Mutating a nanobody against the probable RNA 3'-terminal phosphate cyclase-like protein of Arabidopsis thaliana

This site on the Arabidopsis probable RNA 3'-terminal phosphate cyclase-like protein poses a mixed chemical problem. Nonpolar side chains from helices and loops lie beside acidic glutamates and polar stretches of backbone. Covering the nonpolar surface is generally favorable, but polar groups that lose their water in the process need new hydrogen-bond partners.

Target sequence: MVMMKKMKGSQSFRQRLLLSTLSSTPISIDEIRADETIPGLRPHEVNLLRLLEIVTDDAVVDINETGTRLKYKPGTIVGGKNLVHSCSLSRSIGYYLEPLLLLGLFGKKPLSIRLKGITNDPRDASVDTFRSTTLNIIKRFGVPAEDLELKIEARGVAPNGGGEVLLTVPNIKTLSAVHWVEEGMVKKIRGTTFSTRVTSDFEHSMRFAARGIFNNLLPDVHIFQDHRAGAQAGKSPGYGISLAAETTTGCFISADTTVSCERPDETGELDVEKKERSPAEDTGVEVASWLLQEIEKGGVVDSTHQGLLFLLCALSEQDVSKVRVGTLSPYAVETLRNIKEFLGVKFAIKPDPLTGTVILKCTGSGLINLSRKLS

Starting nanobody: EVQLVESGGGLVQPGRSLTLSCAASGFTFSSYAYGWYRQAPGKQRELVAAISGGATIYADSVKGRFTISRDNAKNSIYLQMNSLRPEDTALYYCARGRKYFVTYFDYWGQGTQVTVSS

Modelled complex:
Amino acid sequence: MVMMKKMKGSQSFRQRLLLSTLSSTPISIDEIRADETIPGLRPHEVNLLRLLEIVTDDAVVDINETGTRLKYKPGTIVGGKNLVHSCSLSRSIGYYLEPLLLLGLFGKKPLSIRLKGITNDPRDASVDTFRSTTLNIIKRFGVPAEDLELKIEARGVAPNGGGEVLLTVPNIKTLSAVHWVEEGMVKKIRGTTFSTRVTSDFEHSMRFAARGIFNNLLPDVHIFQDHRAGAQAGKSPGYGISLAAETTTGCFISADTTVSCERPDETGELDVEKKERSPAEDTGVEVASWLLQEIEKGGVVDSTHQGLLFLLCALSEQDVSKVRVGTLSPYAVETLRNIKEFLGVKFAIKPDPLTGTVILKCTGSGLINLSRKLS
Amino acid sequence: EVQLVESGGGLVQPGRSLTLSCAASGFTFSSYAYGWYRQAPGKQRELVAAISGGATIYADSVKGRFTISRDNAKNSIYLQMNSLRPEDTALYYCARGRKYFVTYFDYWGQGTQVTVSS
């Protein structure tokens, strides 16, 4: 008889599935939005379950008629090459990349998968942030750098997407524990602007505004343009900017945003001039200011990467990890709760009044990839 | 009112030590980065050392000889200068800047003179 972990509600859906799969813990979730006007699982949540069926063997997914109850028996993580998944447009590719990066590390084979959908959206970390920052965080835990890669094949924004990325993740035996408390000082800022089905002049305006702020802070600033046309521009007009700061000790701090633009319909009334959309210059200032706020919070990661950092620490070898972060985000606190529930790992949390940051320590669960193919 | 007041300068012999202090007031001390700059006669002002939180940076010419530190309880920044050389002779300035950045500073002290001579 398999004991199912019983849970309620829609909260933490992505992390519950991730941790269920990594820990081989069957789960039963009841009362998923049961009292809402539109009850049950959302399109992106169902789509995540389909992705798990692609990258694992023998997963069992049982959803009731209204989507308000899920029974999930995790399969064996396989990975593999030539995989393709069309992500729901209700969330970006970044929603799926986050769990997939961790799952791929513990697969039988290396993972190579094409993800189609929205590459840039404010609700999730952009594919640029994954490439510039997220992958570097993972590499700190002993993951081979050459085999962990994200390629942006086409860009897509809401509502119609049309973007595509290629993710490669090496399979590993274990993650290493880390001692990562030194933030360093910012030595360079790198960024990427993009534009799809709009003038590339939006990119010039965003870059100029962001550089205007950073030129007063450091000399080594470079922001690349990524104007996309034709098939690589996706199906909707939009533009955005992604920024990352690298410190002297190898920390990466990032911020990004995306502006979706609407085209006139056949009536011609849904136009940019009537929409009180932020000018591209204001978008550049906003993201530059957000990056500076994340840097000022301190820590070895920005607030949006705290959850990933704690997951990596908790999954690592049975040794002590020690990490410094800024003020804990709500998502990070939720992540700590879920880690304790699934992995039994408890973090010691100590404020550091000298720096205004927080130190977290844990002994990793010691997850070992028993499925890993040696040849 | 933002204030940075340096002290501790003076005349010292080569090979000796000196400690500079900078008292800060009028703002939240822990929210900023701090640096020591120096300017020798006829030369441009140059960064000597900077501190933000626990992170420090030193100019190559002083690395291993000088130590920057801070005391949040006293709202003060220090520069311990060991093994002083005649080329360390300069007017030393305390400066405040944005946390985690060391290139551009928004407030400067008046400076304290350090003279290293036989």
């Amino acid at each position: 008889m398999v004991m199912m972990k019983k849970m309620k509600g829609s909260q933490s859906f992505r992390q519950r599935l991730l941790l269920s799969t990594l820990s081989s813990t069957p789960i039963s979730i009841d009362e998923i939005r049961a009292d809402e006007t539109i009850p049950g699982l959302r399109p992106h949540e169902v789509n995540l379950l389909r992705l798990l069926e692609i990258v694992t063997d023998d997963a069992v997914v049982d959803i009731n008629e209204t989507g308000t109850r899920l029974k999930y028996k995790p399969g064996t993580i396989v990975g593999g090459k030539n995989l393709v998944h069309s992500c729901s447009l209700s969330r970006s590719i970044g929603y799926y990349l986050e769990p997939l990066l961790l799952l791929g590390l513990f697969g039988k084979k290396p993972l190579s998968i094409r993800l189609k959908g929205i590459t840039n959206d404010p609700r999730d970390a952009s594919v640029d942030t994954f490439r510039s920052t997220t992958l570097n965080i993972i590499k700190r835990f002993g993951v081979p750098a050459e085999d962990l890669e994200l390629k942006i094949e086409a860009r897509g924004v809401a509502p119609n997407g049309g973007g595509e990325v290629l993710l490669t993740v090496p399979n590993i035996k274990t993650l290493s524990a880390v001692h990562w408390v030194e933030e360093g000082m910012v030595k360079k800022i790198r960024g990427t602007t993009f534009s799809t089905r709009v003038t590339s002049d939006f990119e010039h305006s965003m870059r100029f505004a962001a550089r205007g702020i950073f030129n007063n802070l450091l000399p080594d600033v470079h922001i690349f343009q990524d104007h996309r046309a034709g098939a690589q521009a996706g199906k909707s007009p939009g533009y955005g900017i992604s920024l990352a700061a690298e410190t002297t000790t190898g920390c990466f701090i990032s911020a990004d945003t995306t502006v979706s633009c609407e085209r006139p319909d056949e009536t011609g009334e849904l136009d940019v001039e009537k929409k009180e959309r932020s000018p591209a210059e204001d978008t550049g200032v906003e993201v530059a200011s957000w990056l500076l706020q994340e840097i000022e919070k301190g820590g070895v990661v920005d607030s949006t990467h705290q959850g990933l950092l704690f997951l990596l620490c908790a999954l690592s070898e049975q040794d002590v990890s020690k990490v410094r972060v800024g003020t804990l985000s709500p998502y990070a606190v939720e992540t700590l709760r879920n880690i304790k529930e699934f992995l039994g790992v408890k973090f010691a949390i100590k404020p550091d009044p000298l720096t205004g940051t927080v130190i977290l320590k844990c002994t990793g669960s010691g997850l070992i990839n028993l499925s890993r193919k040696l040849s | 009112e933002v204030q940075l007041v340096e002290s501790g300068g003076g005349l010292v012999q080569p090979g000796r030590s000196l400690t500079l202090s900078c008292a800060a007031s009028g703002f939240t001390f822990s929210s900023y980065a701090y640096g020591w700059y120096r300017q020798a006669p006829g030369k441009q002002r140059e960064l000597v050392a900077a501190i933000s939180g626990g992170a420090t940076i030193y100019a190559d010419s002083v690395k291993g000889r000088f130590t920057i530190s801070r005391d949040n309880a006293k709202n003060s920044i220090y520069l311990q200068m060991n093994s002083l050389r005649p080329e360390d002779t300069a007017l030393y300035y305390c400066a405040r800047g944005r946390k985690y950045f060391v290139t551009y500073f928004d407030y400067w002290g008046q400076g304290t003179q350090v003279t290293v001579s036989s």

Every structure and binding outcome described here is computed rather than measured. Residues are numbered sequentially along each chain, not by an antibody convention.

In the starting model, the binder's third complementarity-determining loop (CDR3) supplies most of the interface. Its Tyr100 hydrogen-bonds to target Glu183, pairs backbones with Val186, and rests against Ile295, Glu296 and Gly298. Binder Phe101 covers target Val186, Leu217, Leu292 and Ile295, while Ser52, Ala55 and Ile57 of CDR2 gather around target Met185. Each variant is made from, and compared with, the best design so far, called the parent sequence.

1. With S52M and Y100N, the nanobody is predicted to bind far worse. No reliable pose emerges, so the new contacts are unknown. Asparagine probably cannot span the surface that the tyrosine ring covers, and methionine may crowd target Met185, but the two effects cannot be separated. The parent sequence stays.

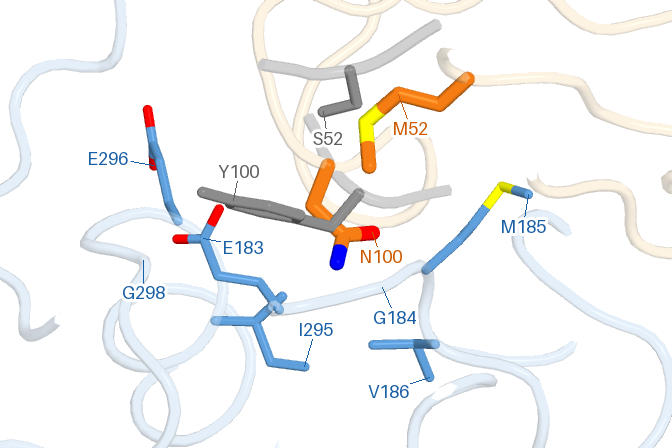
Binder mutations Y100N and S52M with target Glu183, Met185, Val186 and Ile295, showing old side chains in gray, new ones in orange and target residues in blue. The close-ups each come from a single predicted structure, whose polar contacts are dashed; the text goes by what most predictions agree on, which may be fewer bonds.

2. G54L, Y100T and F101M together rank far worse and are discarded. Again the model cannot place the binder with confidence. Binder Gly54 has no stable contact to lose, so removing the neighboring aromatic rings from the nonpolar patch is a plausible cause, although leucine could also distort CDR2.

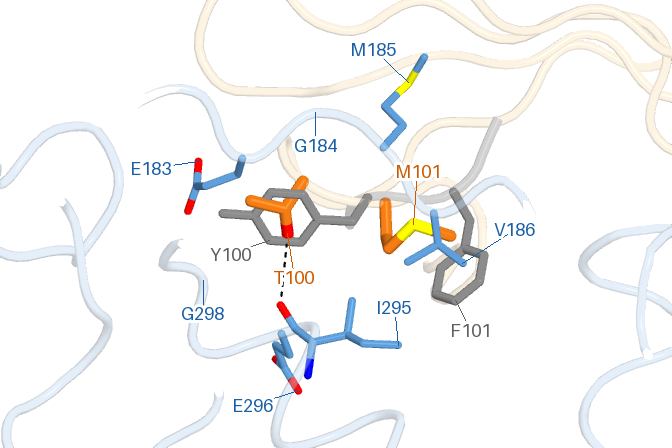
Y100T and F101M beside target Glu183, Val186, Ile295 and Glu296.

3. S52A with A55S makes the modelled interaction weaker, and the pair is not kept. Binder position 52 still touches target Met185, and position 55 still touches Gly184 and Met185. One site loses a hydroxyl and the other gains one, but the unchanged contacts do not explain the decline.

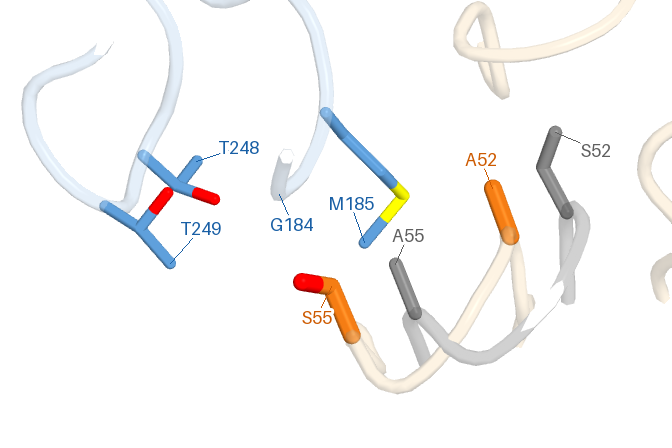
A55S and S52A near target Gly184, Met185 and Thr248.

4. The variant carrying S30N, A55S, F105L and Y107V is predicted to bind better. Among these positions, only 55 steadily touches the target: where alanine simply rested against the loop, serine hydrogen-bonds to the backbone of target Gly184. Binder Tyr104 also gains contact with target Asn215 and Pro219, while binder Lys99 loses its bond to the backbone of target Thr355. The serine may help by satisfying a backbone polar group, but it also appears in the weaker variant 3, and the other mutations could act indirectly. All four enter the parent sequence.

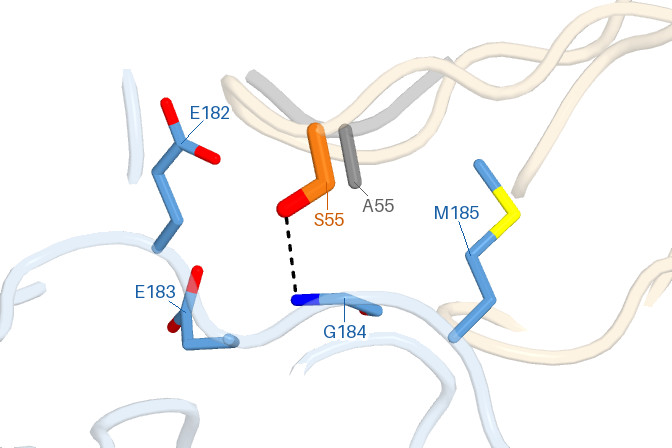
A55S against target Glu182, Glu183, Gly184 and Met185.

5. T103D, Y104W and L105M leave predicted binding about the same. Binder Asp103 gives up threonine's hydrogen bond to the backbone of target Leu217 and lies against Leu218 and Pro219. Trp104, although larger than tyrosine, touches only target Asn216 and Leu217, and Met105 makes no lasting contact. Elsewhere, binder Ser55 and Lys99 gain hydrogen bonds while Ile57 and Arg98 lose some packing. These gains and losses may cancel, and the parent sequence is retained.

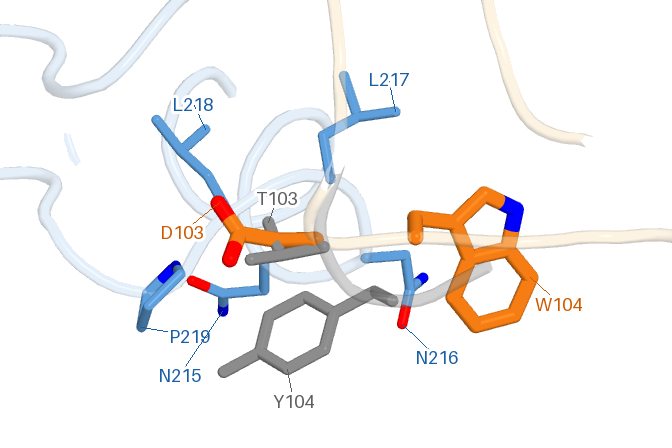
Y104W and T103D along the target segment from Asn215 to Pro219.

6. Combining N30S, S52T and L105M is predicted to destabilize the complex, so the variant is dropped. Binder Thr52 touches target Met185 as serine does, positions 30 and 105 have no steady contact, and Lys99 even recovers its bond to target Thr355. The contacts offer no clear explanation. However, every replacement of Ser52 so far accompanies a decline, which hints that serine's size and polarity suit this spot.

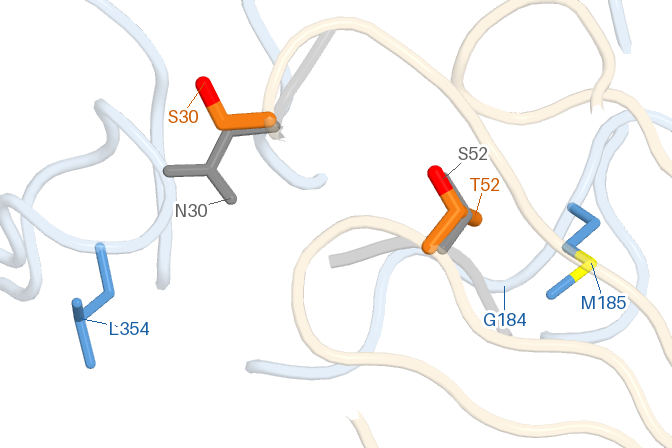
S52T and N30S with target Gly184, Met185 and Leu354.

7. A nanobody bearing N30V, R98Y, Y100F and T103L is much less likely to bind, by the model. It has no dependable pose to inspect. Phenylalanine lacks the tyrosine hydroxyl that can bond to target Glu183, leucine cannot reproduce threonine's bond to target Leu217, and a rigid ring replaces the flexible arginine lying on target Leu217 and Leu292. Any of these could contribute, and none of the mutations is kept.

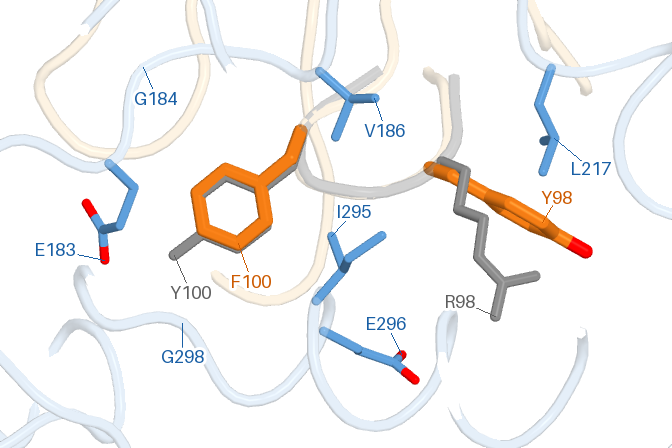
Y100F and R98Y among target Glu183, Val186, Leu217 and Ile295.

8. The modelled interaction gets far weaker with A50L, R98V, Y100R and F101M. Binder Arg100 forms a salt bridge with target Glu183 and hydrogen-bonds to nearby backbone, and Leu50 makes fuller contact with target Met185 than alanine does. However, Val98 and Met101 both lose target Leu292, and Thr103 loses its hold on target Leu217 and Pro219. The new polar bonds may not repay the cost of stripping water from arginine and giving up nonpolar packing. The parent sequence stands.

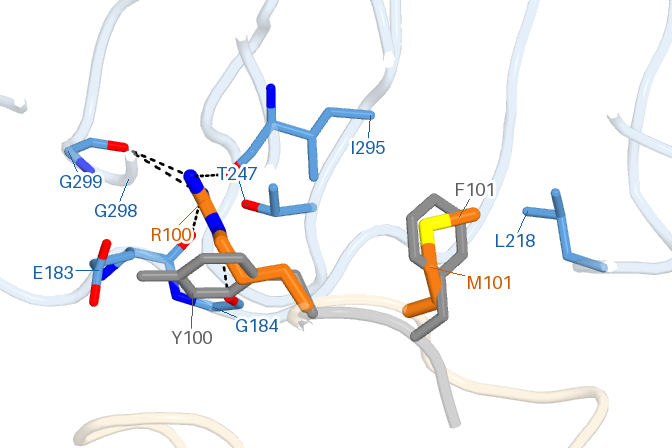
Y100R and F101M with target Glu183, Gly184, Leu218, Ile295 and Gly299.

9. N30S, Y34M, R96A, T103D and L105M are together predicted to stabilize the complex. Binder Asp103 again trades the bond to target Leu217 for contact with Leu218, Ser30 grazes target Leu354, and positions 34, 96 and 105 make no steady contact. The backbone of binder Gly54 now bonds to target Glu183, and Lys99 regains target Thr355. Since N30S, T103D and L105M appear earlier in variants that bring no gain, Y34M or R96A may be helping to position the loops, though neither is isolated. All five mutations are carried forward.

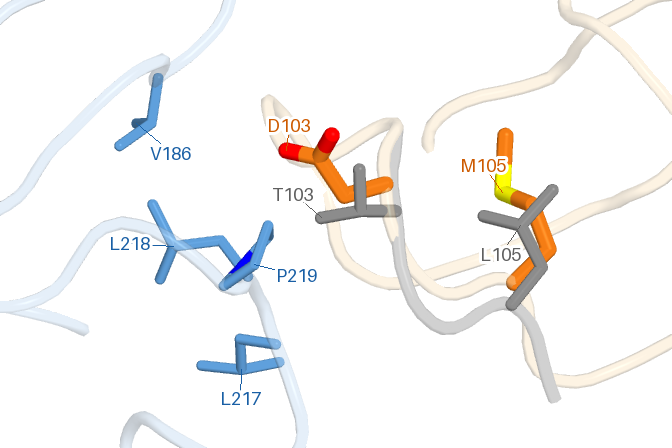
T103D and L105M with target Val186, Leu217, Leu218 and Pro219.

10. Y100I alone is predicted to bind far worse and is rejected. No trustworthy pose remains, and here the loss traces to a single residue. Isoleucine is nonpolar but has neither a flat ring to lay against target Ile295, Glu296 and Gly298 nor a hydroxyl for Glu183. Tyrosine's combination of shape and hydrogen bonding probably matters, which fits the steep declines in variants carrying asparagine, threonine, phenylalanine or arginine here.

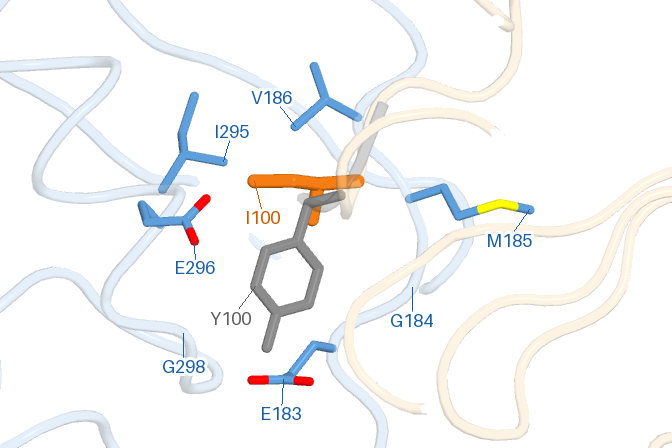
Y100I amid target Glu183, Val186, Ile295, Glu296 and Gly298.

11. With M34L, the design ranks slightly better. Neither side chain at this CDR1 position has a steady target contact, but binder Ser55 gains a hydrogen bond to target Glu183. Leucine may subtly alter packing within the nanobody and so shift CDR2. It joins the parent sequence.

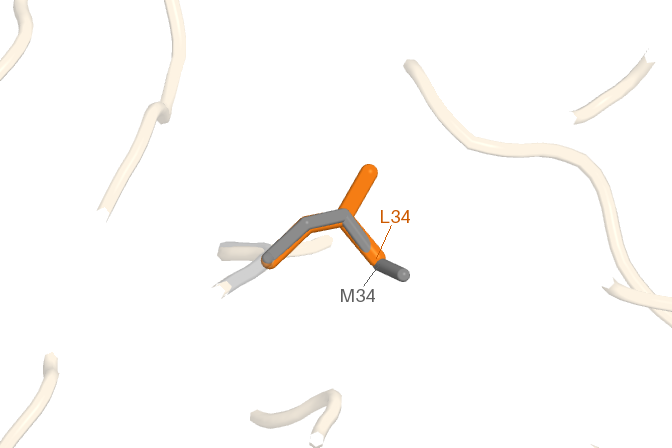
M34L in the binder, with no target residue near enough to be drawn.

12. G54W and S55H make binding far less likely, by the model. Binder Trp54 loses glycine's backbone bond to target Glu183 and only brushes Glu182, Arg324 and Asp352. His55 keeps serine's bonds to the target backbone and adds one to Glu182. Although binder Arg98 gains a salt bridge to target Glu296, binder Ile57, Tyr100 and Val102 lose packing against Thr248, Glu296 and Met185, respectively. The added bulk may lever the binder out of its close fit, and neither mutation is kept.

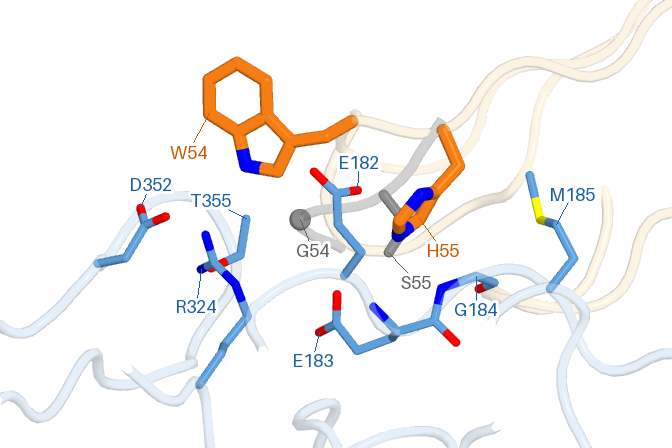
S55H and G54W near target Glu182, Glu183, Gly184, Arg324 and Asp352.

13. The modelled interaction becomes slightly weaker with L34M, I57M and A96R. Binder Met57 keeps isoleucine's contact with target Met185 but loses Thr248, and Gly54 no longer bonds to target Glu183. Positions 34 and 96 return to earlier residues without steadily touching the target, so any effect from them is presumably indirect. The parent sequence is unchanged.

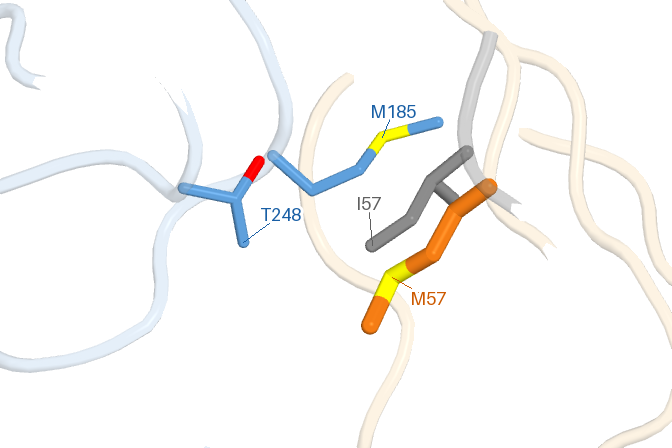
I57M beside target Met185 and Thr248.

14. L34Y, I57M and A96K rank about level with the parent sequence, which is kept. This time binder Met57 touches both target Met185 and Thr248, as isoleucine does, while positions 34 and 96 still lack stable contacts. Methionine therefore seems an acceptable nonpolar substitute, and the small decline in variant 13 may depend on its accompanying mutations.

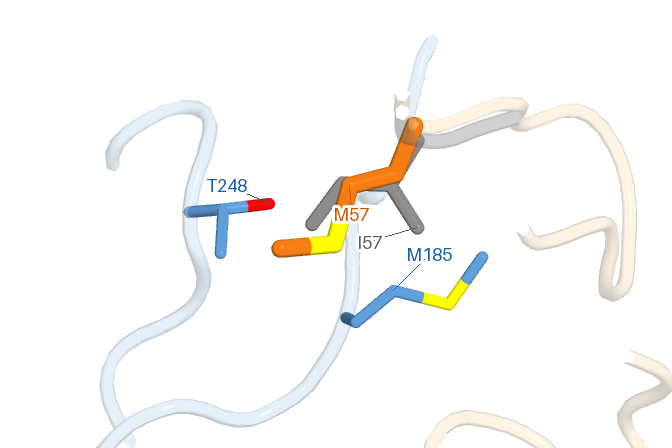
I57M in this variant, with target Met185 and Thr248.

The best design overall is variant 11, which is predicted to bind far better than the starting nanobody. It carries Y34L, A55S, R96A, T103D, F105M and Y107V, with position 30 back at its original serine.

Final sequence: EVQLVESGGGLVQPGRSLTLSCAASGFTFSSYALGWYRQAPGKQRELVAAISGGSTIYADSVKGRFTISRDNAKNSIYLQMNSLRPEDTALYYCAAGRKYFVDYMDVWGQGTQVTVSS

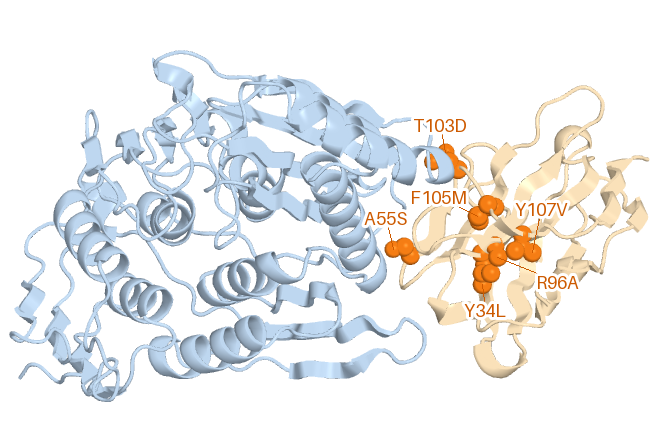
The whole final complex, with the target in pale blue, the binder in pale orange and side chains that differ from the start as orange spheres.

The predictions favor a binder built around an aromatic CDR3. The firmest evidence is for Tyr100, which bonds to target Glu183 while lying against Ile295, Glu296 and Gly298. Beside it, binder Phe101 and the long side chain of Arg98 cover the nonpolar patch around target Leu217 and Leu292, and Tyr104 spans target Asn215 to Pro219, although none of these is tested alone. Binder Lys99 bonds to target backbone, Val102 rests on target Met185, and position 103 accommodates threonine or aspartate.

In CDR2, the models favor small residues along the target loop from Glu183 to Met185: serine at 52, glycine at 54 and a hydrogen-bonding serine at 55, supported by a nonpolar side chain at 57. Positions without direct contact, such as 34, can offer modest predicted gains. The predictions argue against replacing Tyr100, adding bulk at 54 and 55 together, or accepting extra polar bonds at the expense of existing nonpolar packing.